Target, the nucleoid-associated protein SAMN05421640_3254 from Bacteroidota: MFDMMKMMGKVKEMQSKMKEAQDQLKDITAEGESGGGLVKATANGNKELIGLEIDDSLVNSTDKNMMRDLVIAAVNKAVGEADEKGKEHIKKSTEGLMPNIPGMDLSGMM

Starting binder, an 87-residue minibinder: SNDIALRLKITIAFVFKLTELLIKEIAKHADASKYEKKLEELKRQVKEAGDDVEKLEAIEDEALAHMQETGERLPEVLAEARRRANN

Folding the sequences together gives this model.
Amino acid sequence: MFDMMKMMGKVKEMQSKMKEAQDQLKDITAEGESGGGLVKATANGNKELIGLEIDDSLVNSTDKNMMRDLVIAAVNKAVGEADEKGKEHIKKSTEGLMPNIPGMDLSGMM
Amino acid sequence: SNDIALRLKITIAFVFKLTELLIKEIAKHADASKYEKKLEELKRQVKEAGDDVEKLEAIEDEALAHMQETGERLPEVLAEARRRANN
Repeated sequence: MFDMMKMMGKVKEMQSKMKEAQDQLKDITAEGESGGGLVKATANGNKELIGLEIDDSLVNSTDKNMMRDLVIAAVNKAVGEADEKGKEHIKKSTEGLMPNIPGMDLSGMM
Repeated sequence: SNDIALRLKITIAFVFKLTELLIKEIAKHADASKYEKKLEELKRQVKEAGDDVEKLEAIEDEALAHMQETGERLPEVLAEARRRANN
């Protein structure tokens, strides 16, 4: 019934899949925008900001507070959505390897 | 950092679940308290480690070693149980 070689094989497969899923997080991206598109931010699944576009009209404005607020809003949206996509990617990558065992709860660890 | 810690926690949780299955099987035939105590110690260590990658890596190594030790015990327990049934 319990095959230790199969169990060790499942662990090795899980470790490999988790490392692969982690390495792929940088390739998962999301955009966030604010001010009707005046600011567009792009983040990846590692929660890194990788792109920021600010409309020229906003850059040439004397309203520094508005520009700051719109940048923050766009960045927070991009980072939040990229993080959500990253978590979903890791969850999906492990679903086929996690047997349906009563009491196993991996969501609280993510 | 956080992504590495998350990966380690998922892998450790998987190893813990497999070890629990092994312990339950041992407990049908022999005292498994030694293995249960170690598993609960490792679970506590994971909670205490938080997102500390170095600590989580060490716990992963210990969890794998414990799972292997527990798995090696099971055939011994089954063989002993079979000898008792034949006597």

The site was a largely nonpolar, methionine-rich surface formed by helices and loops of the target. All structures and binding effects described here were predicted, and none was measured.

Binder helix 1 covered most of the site. At its beginning, Asp3 lay against target Leu25, while Arg7 rested on target Met18 and hydrogen-bonded to target Gln22. In its middle, Ile10 met target Met18 and Met110, and Phe14 sat among target Lys10, Val11, Met14, Met98 and Met104. Further along, the helix reached target Met7 and Phe2. Binder helix 3 added a hydrogen bond from Glu60 to target Gln15, along with packing from Leu64, Met67 and Leu74 near the target's N-terminus.

## Step 1: p.Leu64Ile

With p.Leu64Ile in helix 3, the modelled interface improved. Leucine had touched target Val11, and isoleucine kept that contact while also reaching target Met8. Binder Gln68 settled against Met8 as well. The two side chains are equal in size, so the gain probably came from shape, with a branch nearer the backbone suiting this nonpolar patch. This variant became the baseline.

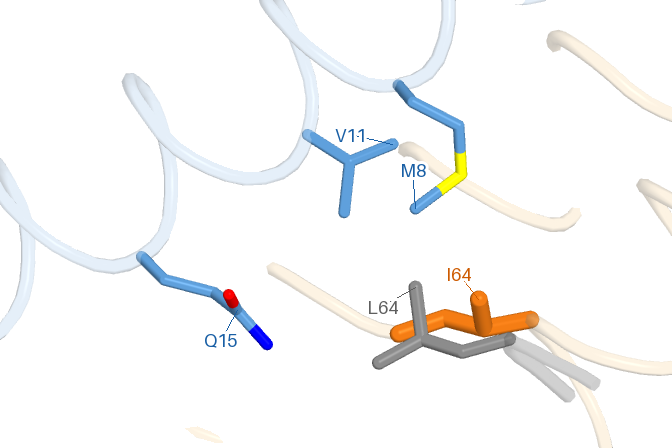
The p.Leu64Ile swap, with the old side chain in gray, the new one in orange, and target Met8, Val11 and Gln15 in blue. Each close-up shows one of several predicted models, with close polar atoms joined by dashes; the text follows the consensus of the predictions, so the two can differ.

## Step 2: p.Ile64Gln

Computed binding stayed about level after p.Ile64Gln. The polar glutamine left target Met8 and Val11 for target Gln15, and the binder shifted. Among other changes, binder Phe14 gained target Leu106, Arg7 traded target Met18 for Ile90, and Asp3 lost target Leu25. Gains and losses may have cancelled out. The baseline kept Ile64.

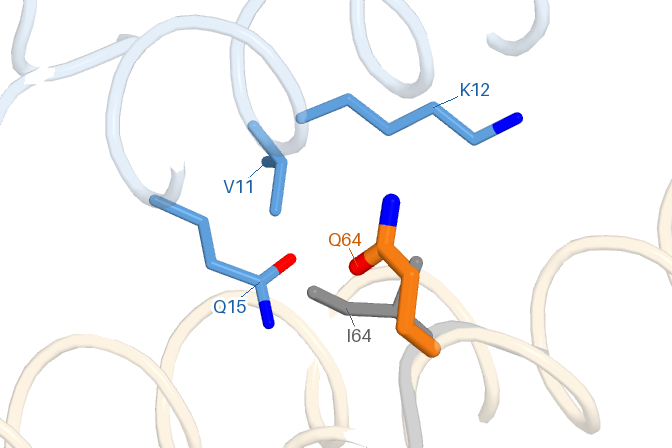
The p.Ile64Gln swap near target Val11, Lys12 and Gln15, with the old binder laid onto the new pose.

## Step 3: p.Lys17Tyr

The helix 1 swap p.Lys17Tyr came out about even in the prediction. In the baseline, lysine lay against target Gly103 and Met104 and donated a hydrogen bond to the Gly103 backbone. Tyrosine gave up that bond and rested on Ile101 and Met104 of the same target loop. Ring packing plausibly made up for the lost polar contact, and Lys17 stayed.

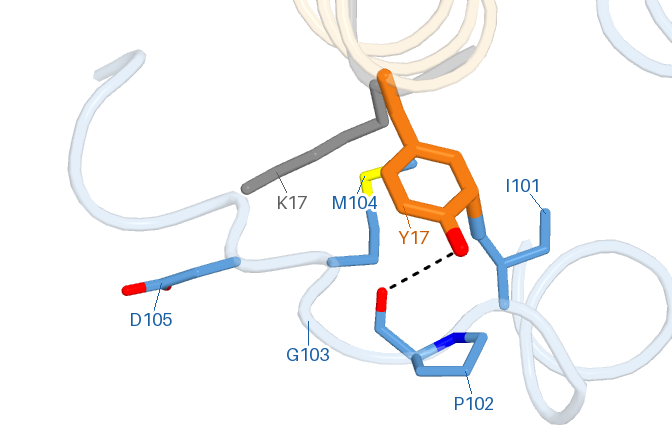
The p.Lys17Tyr swap beside target residues Ile101 through Asp105.

## Step 4: p.Lys17His

At the same position, p.Lys17His made little difference to computed binding. Histidine touched target Ile101 in place of Gly103 and Met104, and binder Ile10 parted from target Met110. Both ring replacements had dropped the backbone hydrogen bond at no evident cost, suggesting that this bond was dispensable. The baseline was unchanged.

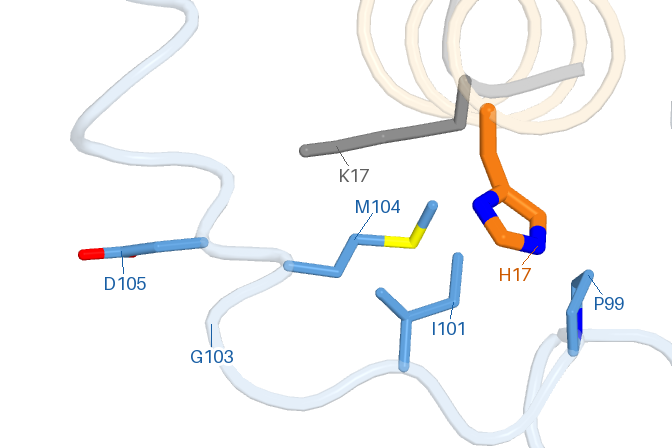
The p.Lys17His swap with target Pro99, Ile101, Gly103, Met104 and Asp105.

## Step 5: p.Leu74Arg

The modelled interface neither improved nor deteriorated appreciably with p.Leu74Arg in helix 3. Leucine had leaned on target Phe2, whereas arginine only grazed target Met1 and Phe2. Tolerance of a charged residue suggested that this peripheral packing contributed little. Leu74 was retained.

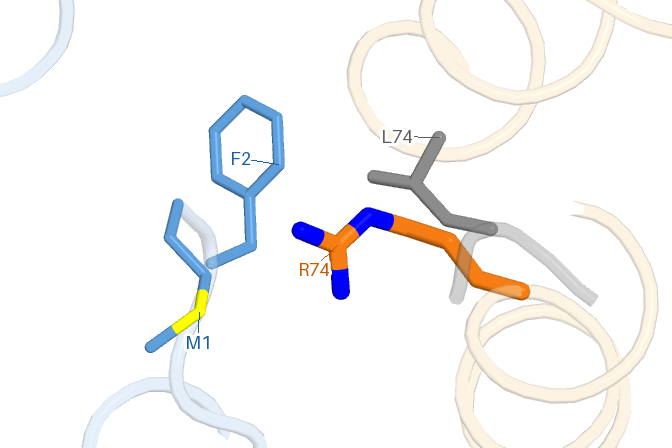
The p.Leu74Arg swap next to target Met1 and Phe2.

## Step 6: p.Leu18Phe

The p.Leu18Phe variant was expected to be a weaker binder than the baseline. Leucine in helix 1 had rested on target Met7. The larger ring also reached target Lys10, Val11 and Ile101, but binder Thr11 lost its contact with target Gln15. The ring may have crowded the site and disturbed the seating of the helix, so that wider contact did not mean a better fit. The swap was dropped.

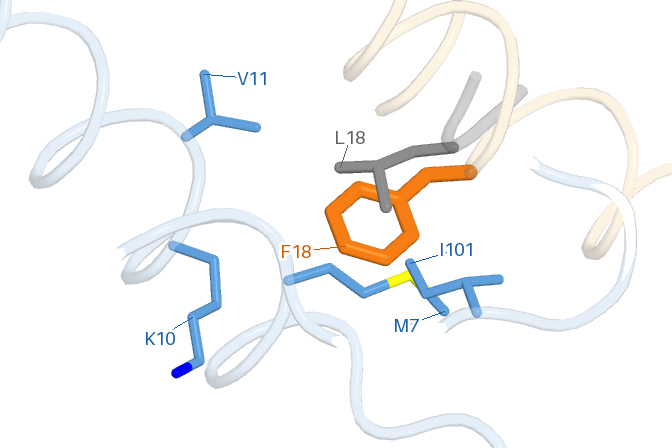
The p.Leu18Phe swap among target Met7, Lys10, Val11 and Ile101.

## Step 7: p.Leu18Val

Computed binding went down with p.Leu18Val. The variant could not be placed reliably on the target, so there were no trustworthy new contacts to compare. Valine may have been too short to reach target Met7 as leucine did. With both a larger and a smaller side chain behind it in the prediction, Leu18 remained.

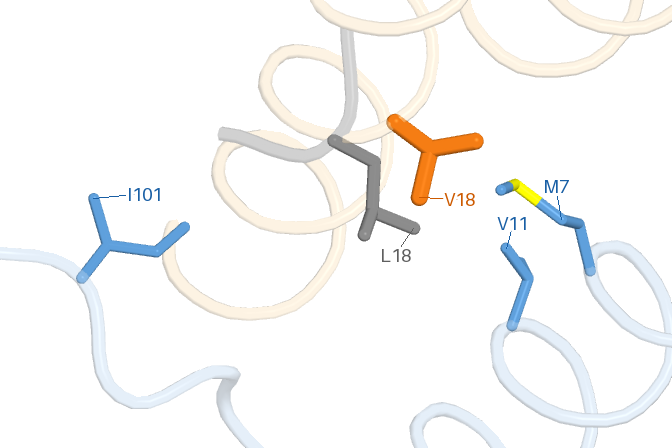
The p.Leu18Val swap with target Met7, Val11 and Ile101.

## Step 8: p.Val15Leu

After p.Val15Leu in helix 1, the modelled interface deteriorated. Leucine touched target Val11 just as valine had, but binder Ile64 lost target Met8 and Val11, and binder Thr11 lost target Gln15. Both binder helices converged on target Val11, so the extra bulk probably kept helix 3 from closing onto it. The baseline kept Val15.

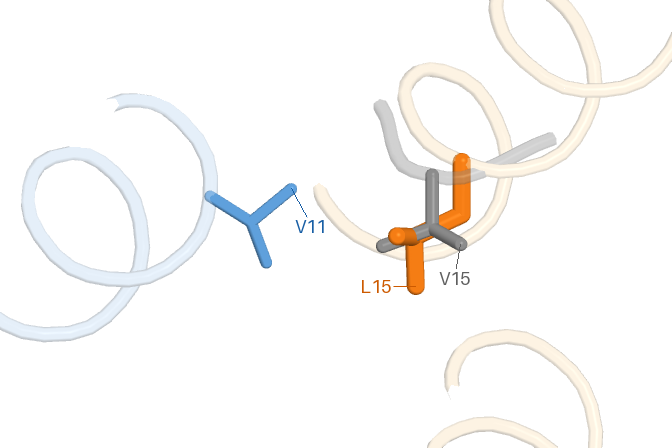
The p.Val15Leu swap facing target Val11.

## Step 9: p.Ile4Tyr

Near the beginning of helix 1, p.Ile4Tyr came out behind in the prediction. Old and new side chains alike only brushed target Gln22. Further along the helix, binder Ile10 lost target Met110 and binder Ala13 lost target Met109. Those losses may have mattered, but the local contacts did not explain them. Tyrosine was not carried forward.

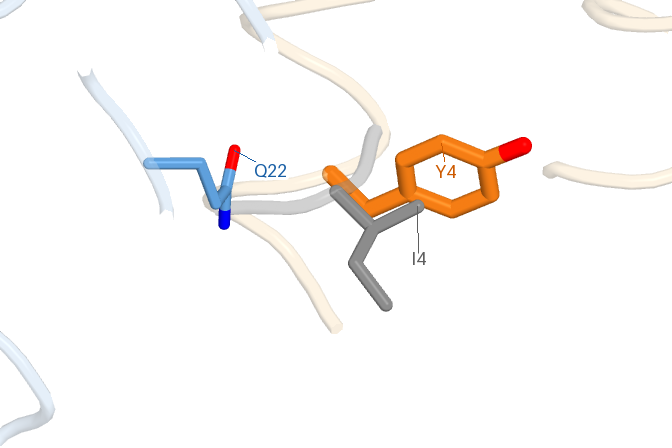
The p.Ile4Tyr swap near target Gln22.

## Step 10: p.Asp3Met

Computed binding went up with p.Asp3Met in helix 1. Aspartate had touched only target Leu25, while methionine also extended to target Asp83, Gly86, Lys87 and Ile90. A flexible nonpolar chain likely suited the space between these helical segments better than a short acid, particularly with target Asp83 nearby. The gain came even though binder Leu6 and Ile10 lost target Met110 and binder Thr11 lost target Gln15. Met3 joined Ile64 in the baseline.

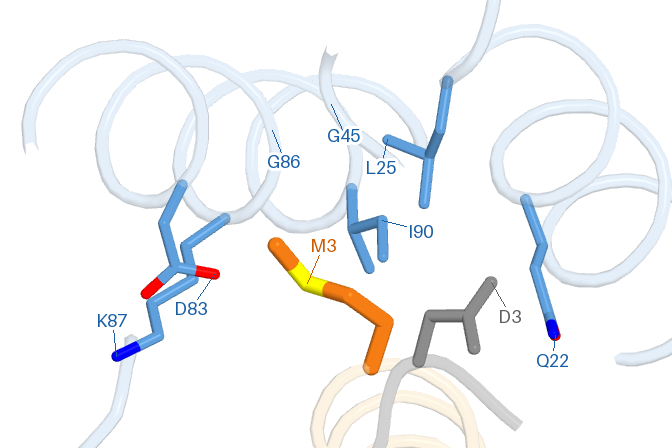
The p.Asp3Met swap with target Gln22, Leu25, Gly45, Asp83, Gly86, Lys87 and Ile90.

## Step 11: p.Arg7Ala

The p.Arg7Ala swap in helix 1 was expected to give a weaker binder. Arginine had stretched along target Met18, Lys19 and Gln22 and hydrogen-bonded to Gln22, whereas alanine kept only Met18. The binder also moved: its Met3 lost target Asp83 and its Leu6 lost target Lys87 and Ile90, while contacts formed with target Met104 and Met109. Arginine seemed to be steadying this end of the helix, and the baseline stayed as it was.

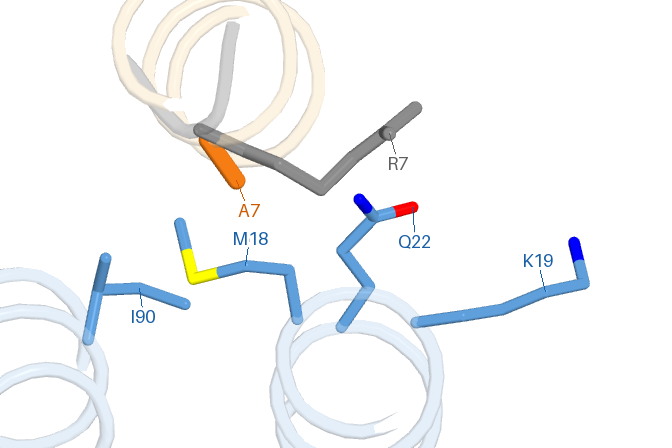
The p.Arg7Ala swap with target Met18, Lys19, Gln22 and Ile90.

## Step 12: p.Ile4Lys

The prediction put p.Ile4Lys roughly level with the baseline. Isoleucine by now lay against target Gln22, and lysine did likewise without forming a hydrogen bond. Neither added length nor positive charge appeared to offer anything here, so the swap was set aside.

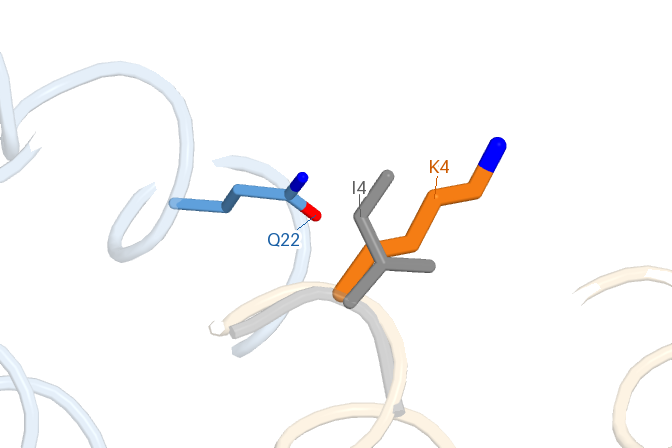
The p.Ile4Lys swap beside target Gln22.

## Step 13: p.Ile4Thr

The p.Ile4Thr variant came out ahead in the prediction. Where isoleucine had simply rested against target Gln22, threonine formed a hydrogen bond with it. Threonine is branched like isoleucine but carries a hydroxyl close to the backbone, a natural partner for a glutamine amide. Neither tyrosine nor lysine had made this bond, which made it the likely source of the gain. Thr4 entered the baseline.

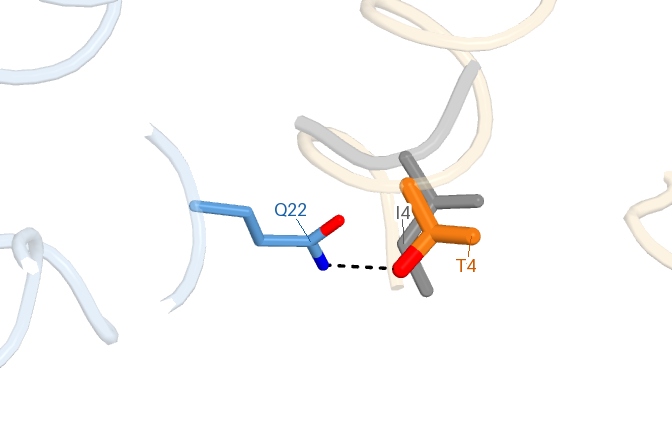
The p.Ile4Thr swap beside target Gln22.

## Step 14: p.Arg7Ala

When p.Arg7Ala was repeated on the new baseline, the modelled interface improved. Arginine's hydrogen bond to target Gln22 and its contact with target Lys19 were lost again. This time, however, alanine touched both target Met18 and Gln22, and binder Ile10 gained target Lys91.

The only sequence difference from step 11 was threonine at binder position 4. Its bond to target Gln22 probably made arginine's redundant, letting a small, helix-favoring residue sit close to the target. Ala7 was carried forward.

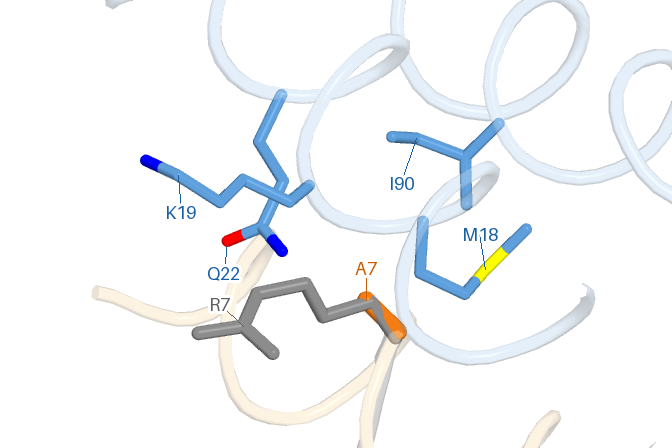
The p.Arg7Ala swap among target Met18, Lys19, Gln22 and Ile90.

## Step 15: p.Leu21Gln

Computed binding was essentially unchanged by p.Leu21Gln, late in helix 1. Leucine had made only glancing contact with target Phe2 and Ile101, while glutamine lay more fully against Phe2. The position seemed peripheral enough to accept either polarity, and Leu21 stayed.

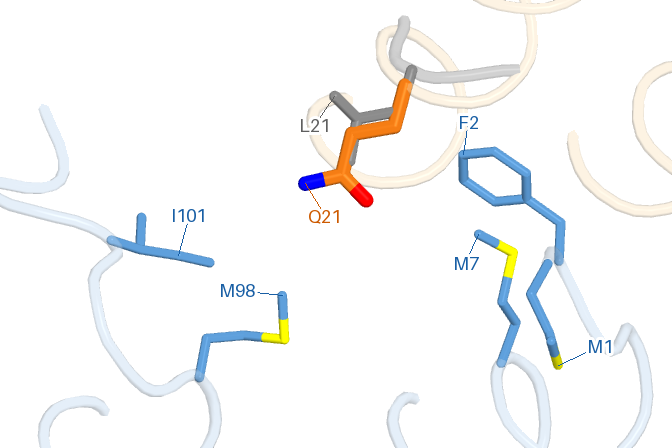
The p.Leu21Gln swap with target Met1, Phe2, Met7, Met98 and Ile101.

## Step 16: p.Met67Leu

The p.Met67Leu variant was expected to bind about as well as the baseline. Methionine in helix 3 had covered target Met7 and Val11. Leucine met target Met4 and Met8 instead, and binder Ile64 lost its own contact with Met8. One nonpolar arrangement apparently replaced another of similar worth, and Met67 was kept.

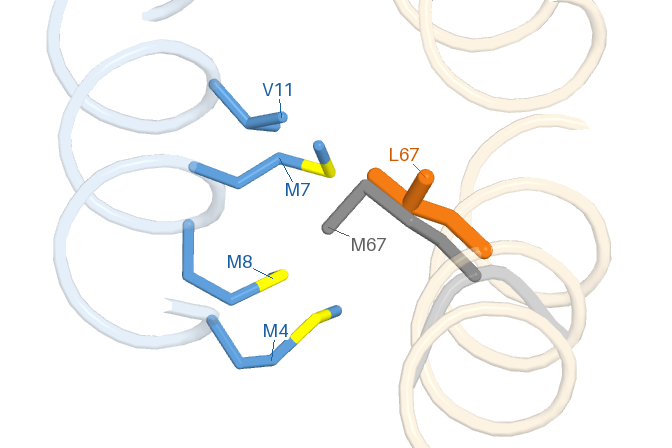
The p.Met67Leu swap among target Met4, Met7, Met8 and Val11.

## The design and its target

The best design overall was the baseline set in step 14: SNMTALALKITIAFVFKLTELLIKEIAKHADASKYEKKLEELKRQVKEAGDDVEKLEAIEDEAIAHMQETGERLPEVLAEARRRANN

It carried p.Asp3Met + p.Ile4Thr + p.Arg7Ala + p.Leu64Ile. It came out far ahead of the starting binder in the prediction, and its interface was modelled with confidence.

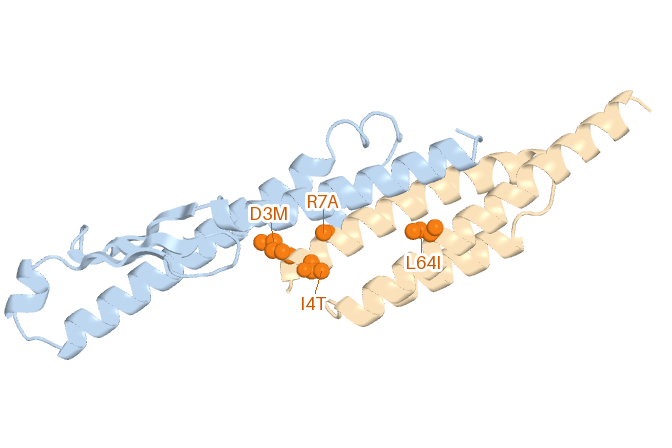
The whole final complex, with the target in pale blue, the binder in pale orange and the side chains that differ from the start as orange spheres.

The predictions favored a mostly nonpolar face on binder helix 1, supported by helix 3. At its center, Ile10 met target Met18, Ile90, Lys91 and Met110, and Phe14 sat among target Lys10, Val11, Met14, Met98 and Ile101. Neither was swapped, so their importance was inferred from contacts alone. Beside them, size appeared critical: valine was preferred to leucine at binder position 15, and leucine to both phenylalanine and valine at position 18. On helix 3, isoleucine at position 64 suited target Met8 and Val11 better than leucine, although glutamine did about as well in a shifted pose.

At the beginning of helix 1, the predictions favored a long nonpolar side chain at position 3 and a hydrogen-bonding partner for target Gln22, best supplied by Thr4 with a small Ala7 one turn away. Binder positions 17, 21, 67 and 74 tolerated the alternatives tried but gained nothing from them. The choices to avoid, on the computed evidence, were aspartate at position 3, tyrosine at position 4, extra bulk at position 15, a change of size at position 18, and removing Arg7 before another binder residue could hydrogen-bond to target Gln22.